# Mutating a minibinder against a CopG family regulator

The target is a CopG family transcriptional regulator from Paraburkholderia.

Target sequence: MDRIFMTREEAIRILIEAHESVSGRTAATLIRSSADRSARLEALDRLLLDVRAGRVDEFRTWPEDSTCVSITD

Starting minibinder sequence: SEIRRRYLSVSRELRRFFEEVVRRANEKSAIVFRAAERAYEEAMELPRQVIEYSEAHPGVDDEELRRLGNRAANAVSFLEALMKGALRTARA

Here is the predicted structure of the unmutated complex.
């Protein structure tokens, strides 16, 4: 089982929260370099724009994983 | 070790947060909560793998440790986002 289904609004909110989490206390303590953090934030920014614009209806949220978020509204 | 301490601290924090999400789950939050349940296993497992690798290779800071650490951080950030979303939806 490798798909997560949600509405576009839910996906946008999740991506905003993931962006904040990379900057926050918990996930930030595990990111090993500022370059890795910046790259992740930029990727999330681009993905967020694509989801908001309707250009993307399916995306992977963590690297090297087959799990996808599928937008179904 | 510092890696062990750091990663276990994060895992404890995530477990406590997940327990709160479970306590507050309702029909409104069911979809996002089920997503959080699926993400939870990986977000707990990957920190364990980082610790195991680190302790098998003491003092080594190589590309594999970096790769595992980044995977763990990404899984943690996604779980954290899902848990916050589930709580927000449950309160609405």

All structures and binding outcomes here are computational predictions, and none has been measured.

## E13K + E80V

Q: Binder Glu13, in helix 1, grazes target Thr26, and binder Glu80, in helix 3, hydrogen-bonds to target Ser21. Is E13K + E80V predicted to weaken or strengthen the grip?

A: Neither, it is essentially unchanged, and the starting design stays. Lys13 makes no lasting contact, Val80 rests against target Ser21, and binder Arg71 meets target Glu64. The hydrogen bond appears dispensable.

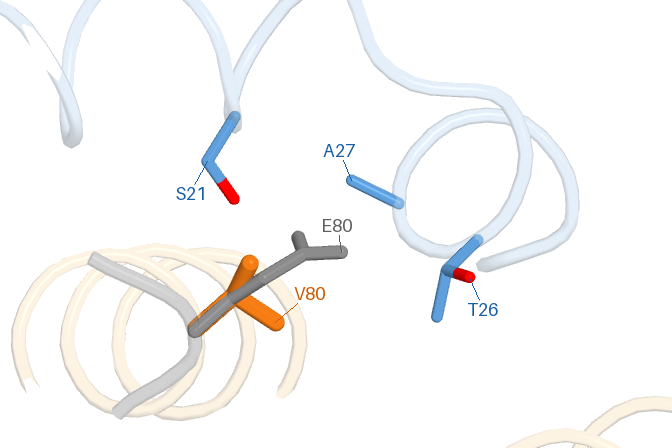
E80V, with the old side chain in gray, the new one in orange, and target Ser21, Thr26 and Ala27 in blue. Only one of the repeated predictions is pictured each time, with dashes for its possible hydrogen bonds; a bond that most other predictions lack is treated as absent in the text.

## I3T + F78Q

Q: Binder Ile3, in helix 1, has no stable target contact, while Phe78, in helix 3, lies against target Ile4, Ile14 and Thr61. What affinity change is expected for I3T + F78Q?

A: A large decrease, with no reliable bound arrangement. A polar amide probably suits this largely nonpolar patch poorly, though I3T may contribute.

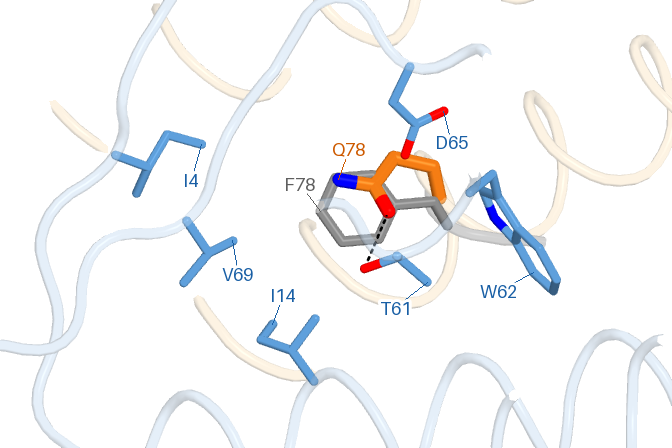
F78Q among target residues including Ile4, Ile14 and Thr61.

## Y7I + V10S

Q: In binder helix 1, Tyr7 touches target Leu30, and Val10 touches target Thr26 and Leu30. True or false: Y7I + V10S is predicted to outperform the starting design.

A: False, it falls far behind and cannot be placed with confidence. Both side chains shrink and one turns polar, which may leave target Leu30 poorly covered.

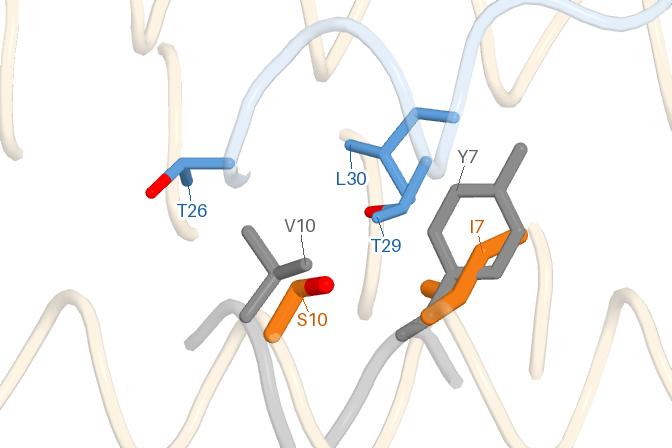
Y7I + V10S laid onto the earlier design's pose, beside target Thr26, Thr29 and Leu30.

## R66D + A81M

Q: In binder helix 3, Arg66 forms a salt bridge with target Asp36, and Ala81 sits against target Ile14, Glu17 and Ala18. Is R66D + A81M favourable for predicted binding?

A: No, it is strongly unfavourable, and no convincing complex emerges. Aspartate could repel target Asp36, methionine could crowd a snug site, or both.

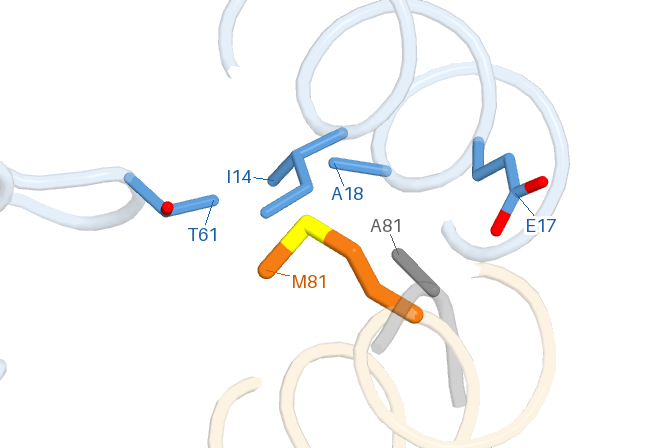
A81M with target Ile14, Glu17, Ala18 and Thr61.

## E80D + L82G

Q: In binder helix 3, Glu80 hydrogen-bonds to target Ser21, and Leu82 leans on target Ile14. Does E80D + L82G leave predicted affinity intact?

A: No, it drops. Asp80 keeps the hydrogen bond, but Gly82 loses touch with the target. Glycine is the likelier cause, since it removes a nonpolar contact and tends to destabilize helices.

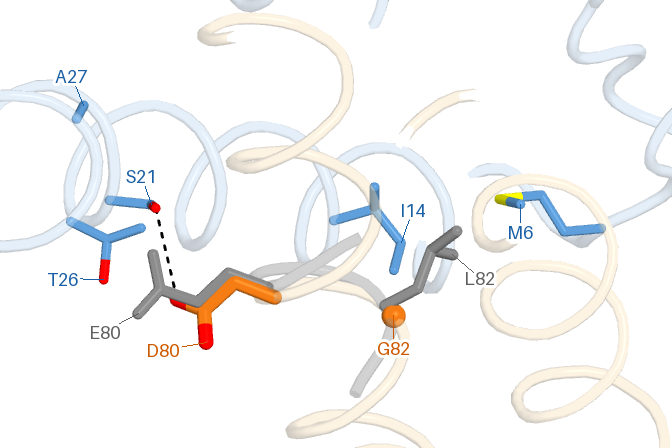
E80D + L82G with target residues including Met6, Ile14 and Ser21.

## D61E + F78L

Q: Binder Asp61, in a loop, pairs with target Arg32, and binder Phe78 covers target Ile4, Ile14 and Thr61. Does D61E + F78L weaken or strengthen the modelled grip?

A: Neither, so the mutations are not kept. Glu61 preserves the salt bridge, Leu78 contacts target Thr61 and Asp65, and binder Asn74 gains a backbone hydrogen bond with target Trp62. Position 78 apparently does not need an aromatic ring.

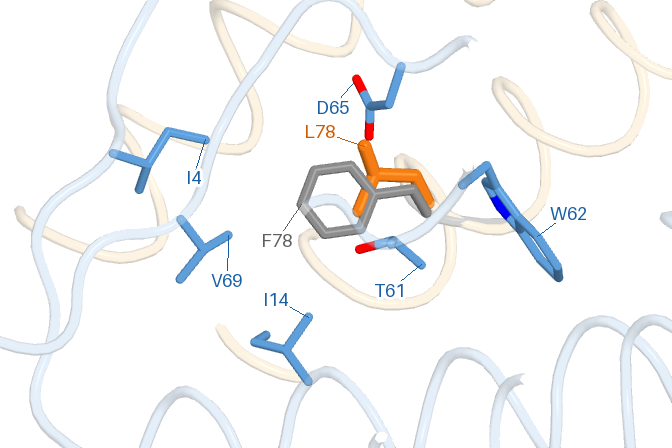
F78L with target residues including Ile4, Ile14, Thr61 and Asp65.

## E13A + F78D

Q: Binder Glu13 only brushes target Thr26, whereas binder Phe78 nestles against target Ile4, Ile14 and Thr61. What is the expected affinity change for E13A + F78D?

A: A large decrease, leaving the binder's placement uncertain. Position 13 has already tolerated lysine, so the likelier cost is putting a charged aspartate beside the target's isoleucines.

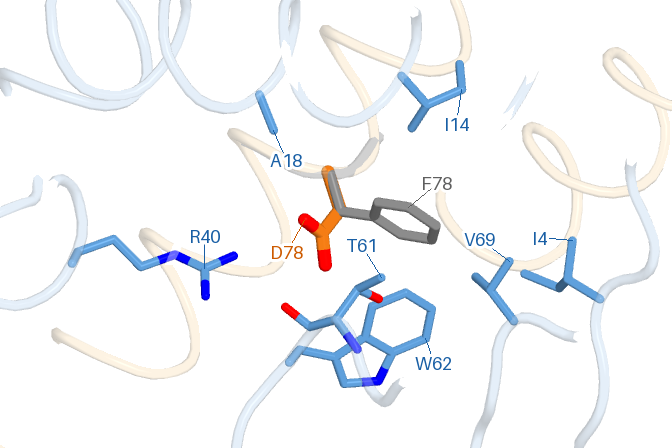
F78D laid onto the earlier design's pose, with target residues including Ile4, Ile14, Thr61 and Trp62.

## A73L + E80H

Q: In binder helix 3, Ala73 touches target Leu30, and Glu80 hydrogen-bonds to target Ser21. True or false: A73L + E80H is predicted to bind better than the best design so far.

A: False, it underperforms. His80 retains the hydrogen bond, and Leu73 reaches target Ala27, Ile31 and Arg40. However, binder Arg38 and Asn70 lose their respective hydrogen bonds to the target's Arg3 backbone and Asp36. The bulkier leucine may nudge the binder out of position.

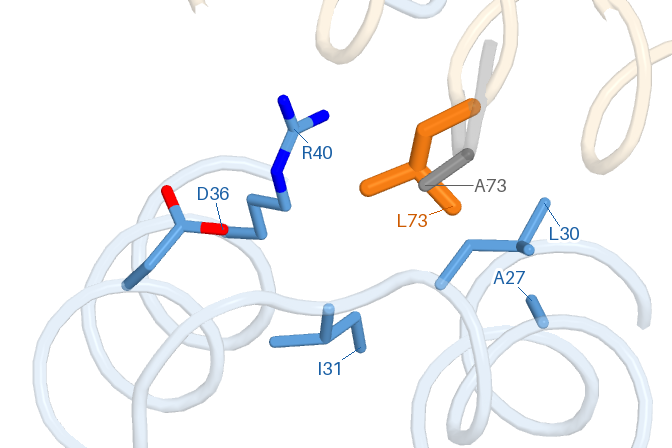
A73L with target Ala27, Leu30, Ile31, Asp36 and Arg40.

## N74G + S77I

Q: In binder helix 3, Asn74 hydrogen-bonds to target Arg40 and touches target Trp62. Binder Ser77 scarcely reaches target Ala18, Ser21, Val22 and Ala27. Is N74G + S77I favourable for predicted binding?

A: Yes, and this becomes the best design so far. Ile77 fits against target Ala18, Ser21, Val22, Ala27 and Trp62, while Gly74 only skims the surface. Binder Glu42, Asn70 and Arg71 also gain contacts. Filling a mostly nonpolar hollow plausibly outweighs losing the asparagine, though neither mutation is tested alone.

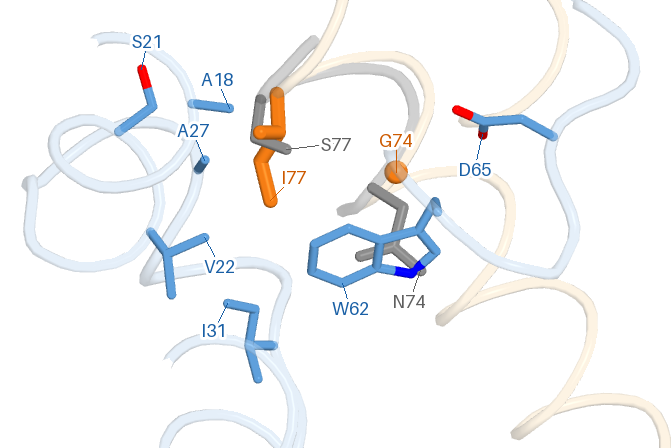
N74G + S77I with target residues including Ala18, Val22, Ala27 and Trp62.

## N70D + A81M

Q: In binder helix 3, Asn70 now shares a backbone hydrogen bond with target Trp62, and Ala81 abuts target Ile14, Glu17 and Ala18. Does N70D + A81M leave computed affinity intact?

A: No, it drops sharply, and there is no trustworthy model of the complex. Another steep loss involving Met81 suggests crowding, but both variants also introduce an aspartate that could be responsible.

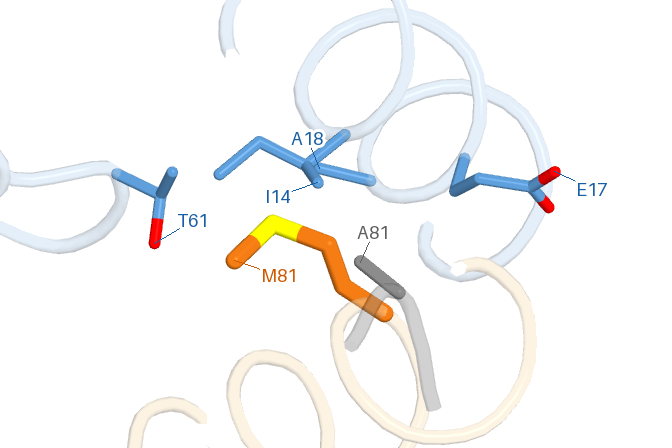
A81M beside target Ile14, Glu17, Ala18 and Thr61.

## G69Q + G74N

Q: In binder helix 3, Gly69 hardly meets target Leu30, and Gly74 skims target Trp62 and Asp65. Is G69Q + G74N predicted to weaken or strengthen the grip?

A: It strengthens the predicted grip, and both mutations are carried forward with Ile77. Gln69 lies along target Arg32 and hydrogen-bonds to it. The restored Asn74 again bonds to target Arg40 and touches target Trp62. Either amide could help, as could removing flexible glycines from a helix.

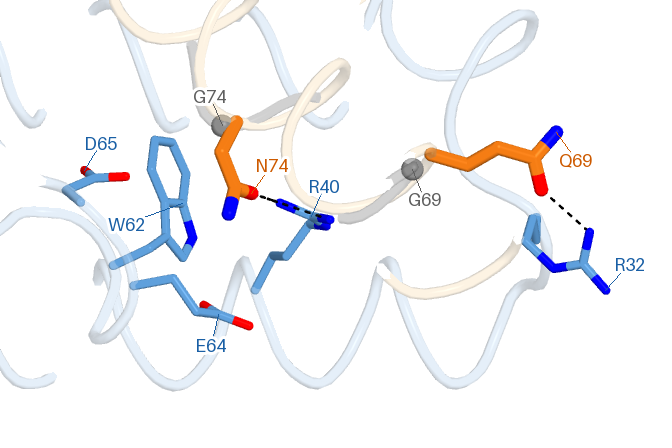
G69Q + G74N with target residues including Arg32, Arg40 and Trp62.

## F78L + R88M

Q: Binder Phe78 now contacts target Ile4 and Val69. Binder Arg88, late in helix 3, forms a salt bridge with target Glu17 but presses against the like-charged target Arg13. What affinity change is expected for F78L + R88M?

A: An increase, making this the best design so far. Met88 rests on target Arg13, while Leu78 only grazes target Thr61, Trp62 and Asp65. Among other shifts, binder Val32 meets target Glu10. Since F78L was earlier part of a tie, relief of charge repulsion at 88 is a plausible reason, although the surrounding design has changed.

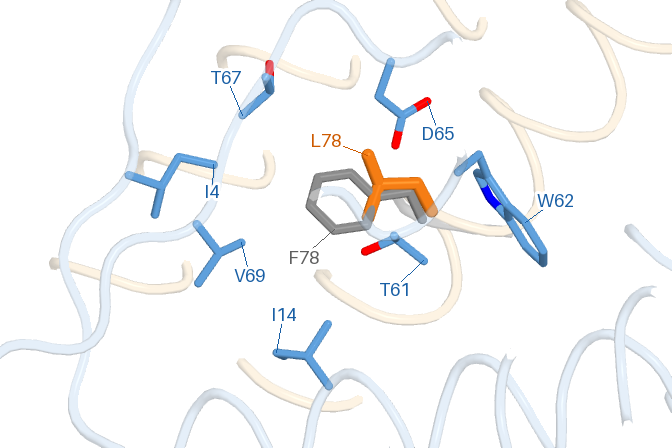
F78L with target residues including Ile4, Thr61, Trp62, Asp65 and Val69.

## A81M + M88R

Q: Binder Ala81 sits against target Glu17 and Ala18, and binder Met88 against target Arg13. True or false: A81M + M88R is predicted to outperform the best design so far.

A: False, it underperforms. Met81 finds room against target Ile14 and Ala18, and Arg88 regains both its salt bridge and its closeness to target Arg13. Binder Asn74 loses its backbone hydrogen bond with target Trp62. Renewed repulsion, extra bulk at 81, or both may be to blame.

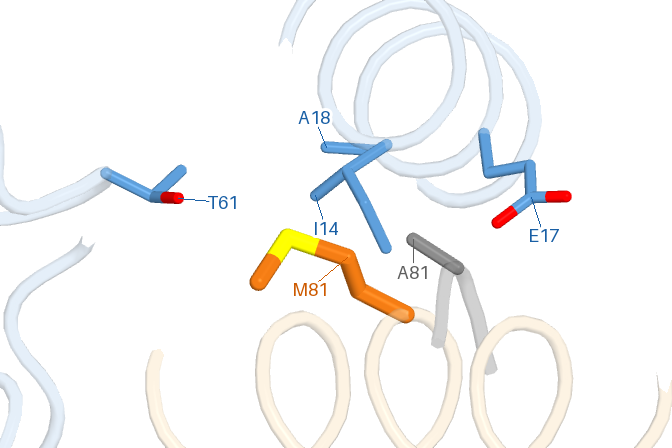
A81M and target Ile14, Glu17, Ala18 and Thr61.

## V76W + E80T

Q: In binder helix 3, Val76 contacts target Ala27 and Leu30, and Glu80 hydrogen-bonds to target Ser21. Is V76W + E80T a favourable change for modelled binding?

A: No, it is very unfavourable. Trp76 spreads over target Ser21, Thr26, Ala27 and Leu30, while Thr80 hardly reaches target Ser21. Binder Val10 and Leu14 lose contact with target Thr26, suggesting that the large ring displaces helix 1 from the target.

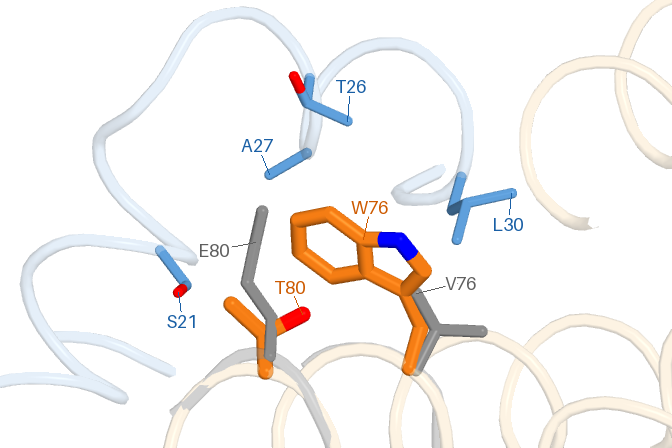
V76W + E80T with target Ser21, Thr26, Ala27 and Leu30.

## N74S + E80A

Q: Binder Asn74 hydrogen-bonds to target Arg40 and Glu64, and meets target Trp62 through packing and a backbone hydrogen bond. Binder Glu80 bonds to target Ser21. Does N74S + E80A leave predicted affinity intact?

A: No, it drops. Ser74 bonds to target Arg40 and Asp65 but gives up target Trp62, and Ala80 merely brushes target Ser21. Since an earlier variant tolerates losing the hydrogen bond at 80, the shorter side chain at 74 seems the likelier cause.

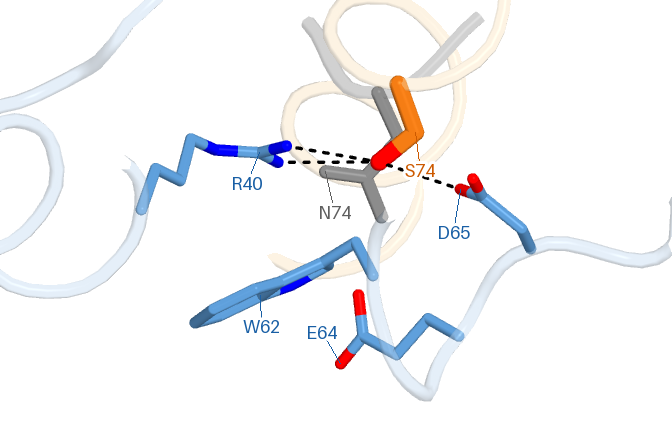
N74S with target Arg40, Trp62, Glu64 and Asp65.

## E80S + K84Y

Q: In binder helix 3, Glu80 bonds to target Ser21, and Lys84 lies against target Glu17. Does E80S + K84Y weaken or strengthen the predicted grip?

A: Neither, and the best design so far stays. Ser80 keeps the hydrogen bond, and Tyr84 touches target Glu17 and Arg25, while binder Leu14 leaves target Thr26. These positions may be tolerant, or small effects may cancel.

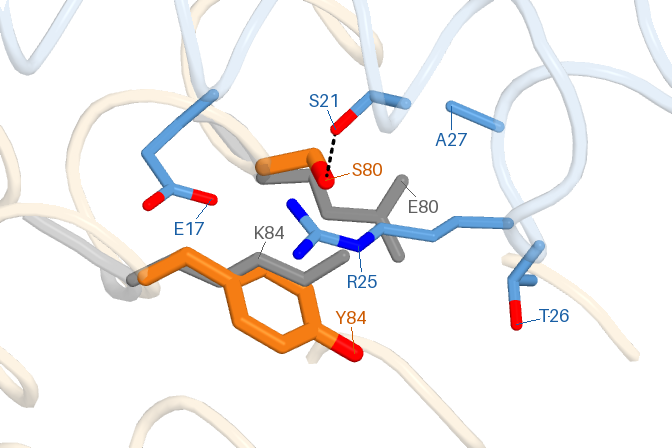
E80S + K84Y with target residues including Glu17, Ser21 and Arg25.

## R4F + N70Q

Q: Binder Arg4, in helix 1, makes no lasting target contact, and binder Asn70 hydrogen-bonds to target Arg40. What is the expected affinity change for R4F + N70Q?

A: A large decrease. Phe4 also stays off the target, Gln70 only grazes target Arg40 and Glu64, and binder Ile77 loses target Ile31. The longer amide may be poorly placed for hydrogen bonding, but these modest changes do not fully explain so large a loss.

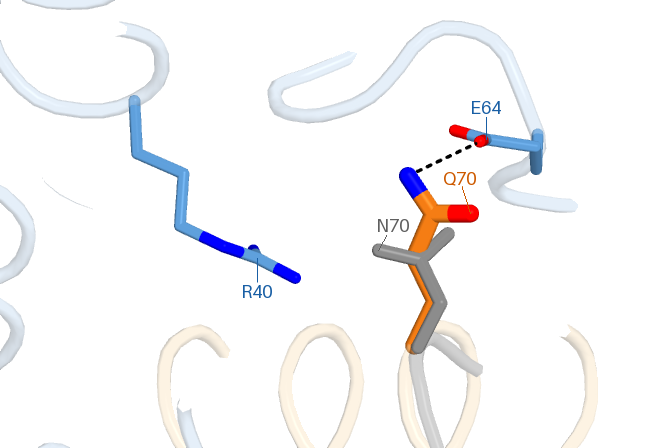
N70Q with target Arg40 and Glu64.

## The final design

The overall best is the F78L + R88M variant, which differs from the start by G69Q + S77I + F78L + R88M. It is predicted to bind far better than the starting design, with a confidently modelled interface.

Final sequence: SEIRRRYLSVSRELRRFFEEVVRRANEKSAIVFRAAERAYEEAMELPRQVIEYSEAHPGVDDEELRRLQNRAANAVILLEALMKGALMTARA

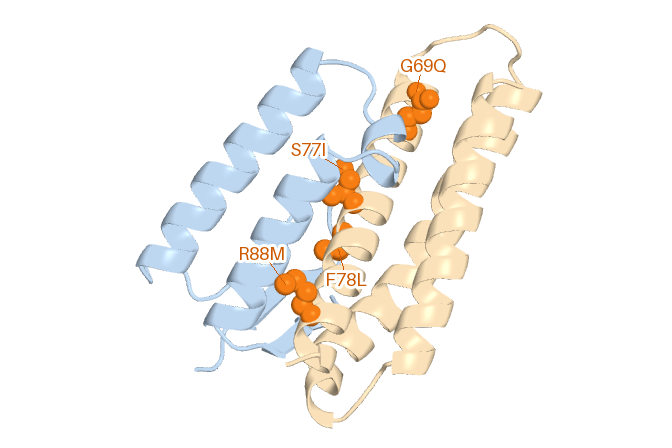
The whole final complex, with the target in pale blue, the binder in pale orange, and side chains that differ from the start as orange spheres.

## What this target wants from a binder

The predictions favor an interface carried by binder helix 3, although paired mutations make each position's role an inference. At its centre, they favor a nonpolar side chain such as isoleucine at 77, against target Ala18, Val22, Ala27 and Trp62. Around it they favor the compact binder residues Ala73, Val76 and Ala81, leucine or phenylalanine at 78, and leucine at 82. From binder helix 1, Tyr7 and Val10 cover target Leu30.

For polar contacts, the predictions favor neutral amides facing the target's arginines: binder Gln69 at target Arg32, and binder Asn70 and Asn74 at target Arg40. An acidic residue at binder position 61 also pairs with target Arg32, and uncharged methionine at 88 appears to suit target Arg13. Binder positions 13, 80 and 84 accept some variety.

The predictions disfavor variants with extra bulk at binder positions 73, 76 or 81, polar or charged residues at 78, or smaller side chains at 7 and 10 together. They also disfavor those carrying glycine at 82, aspartate at 66 or 70, glutamine at 70, or serine at 74. Added bulk seems to help where there is a gap to fill, and to hurt where the surfaces already meet closely.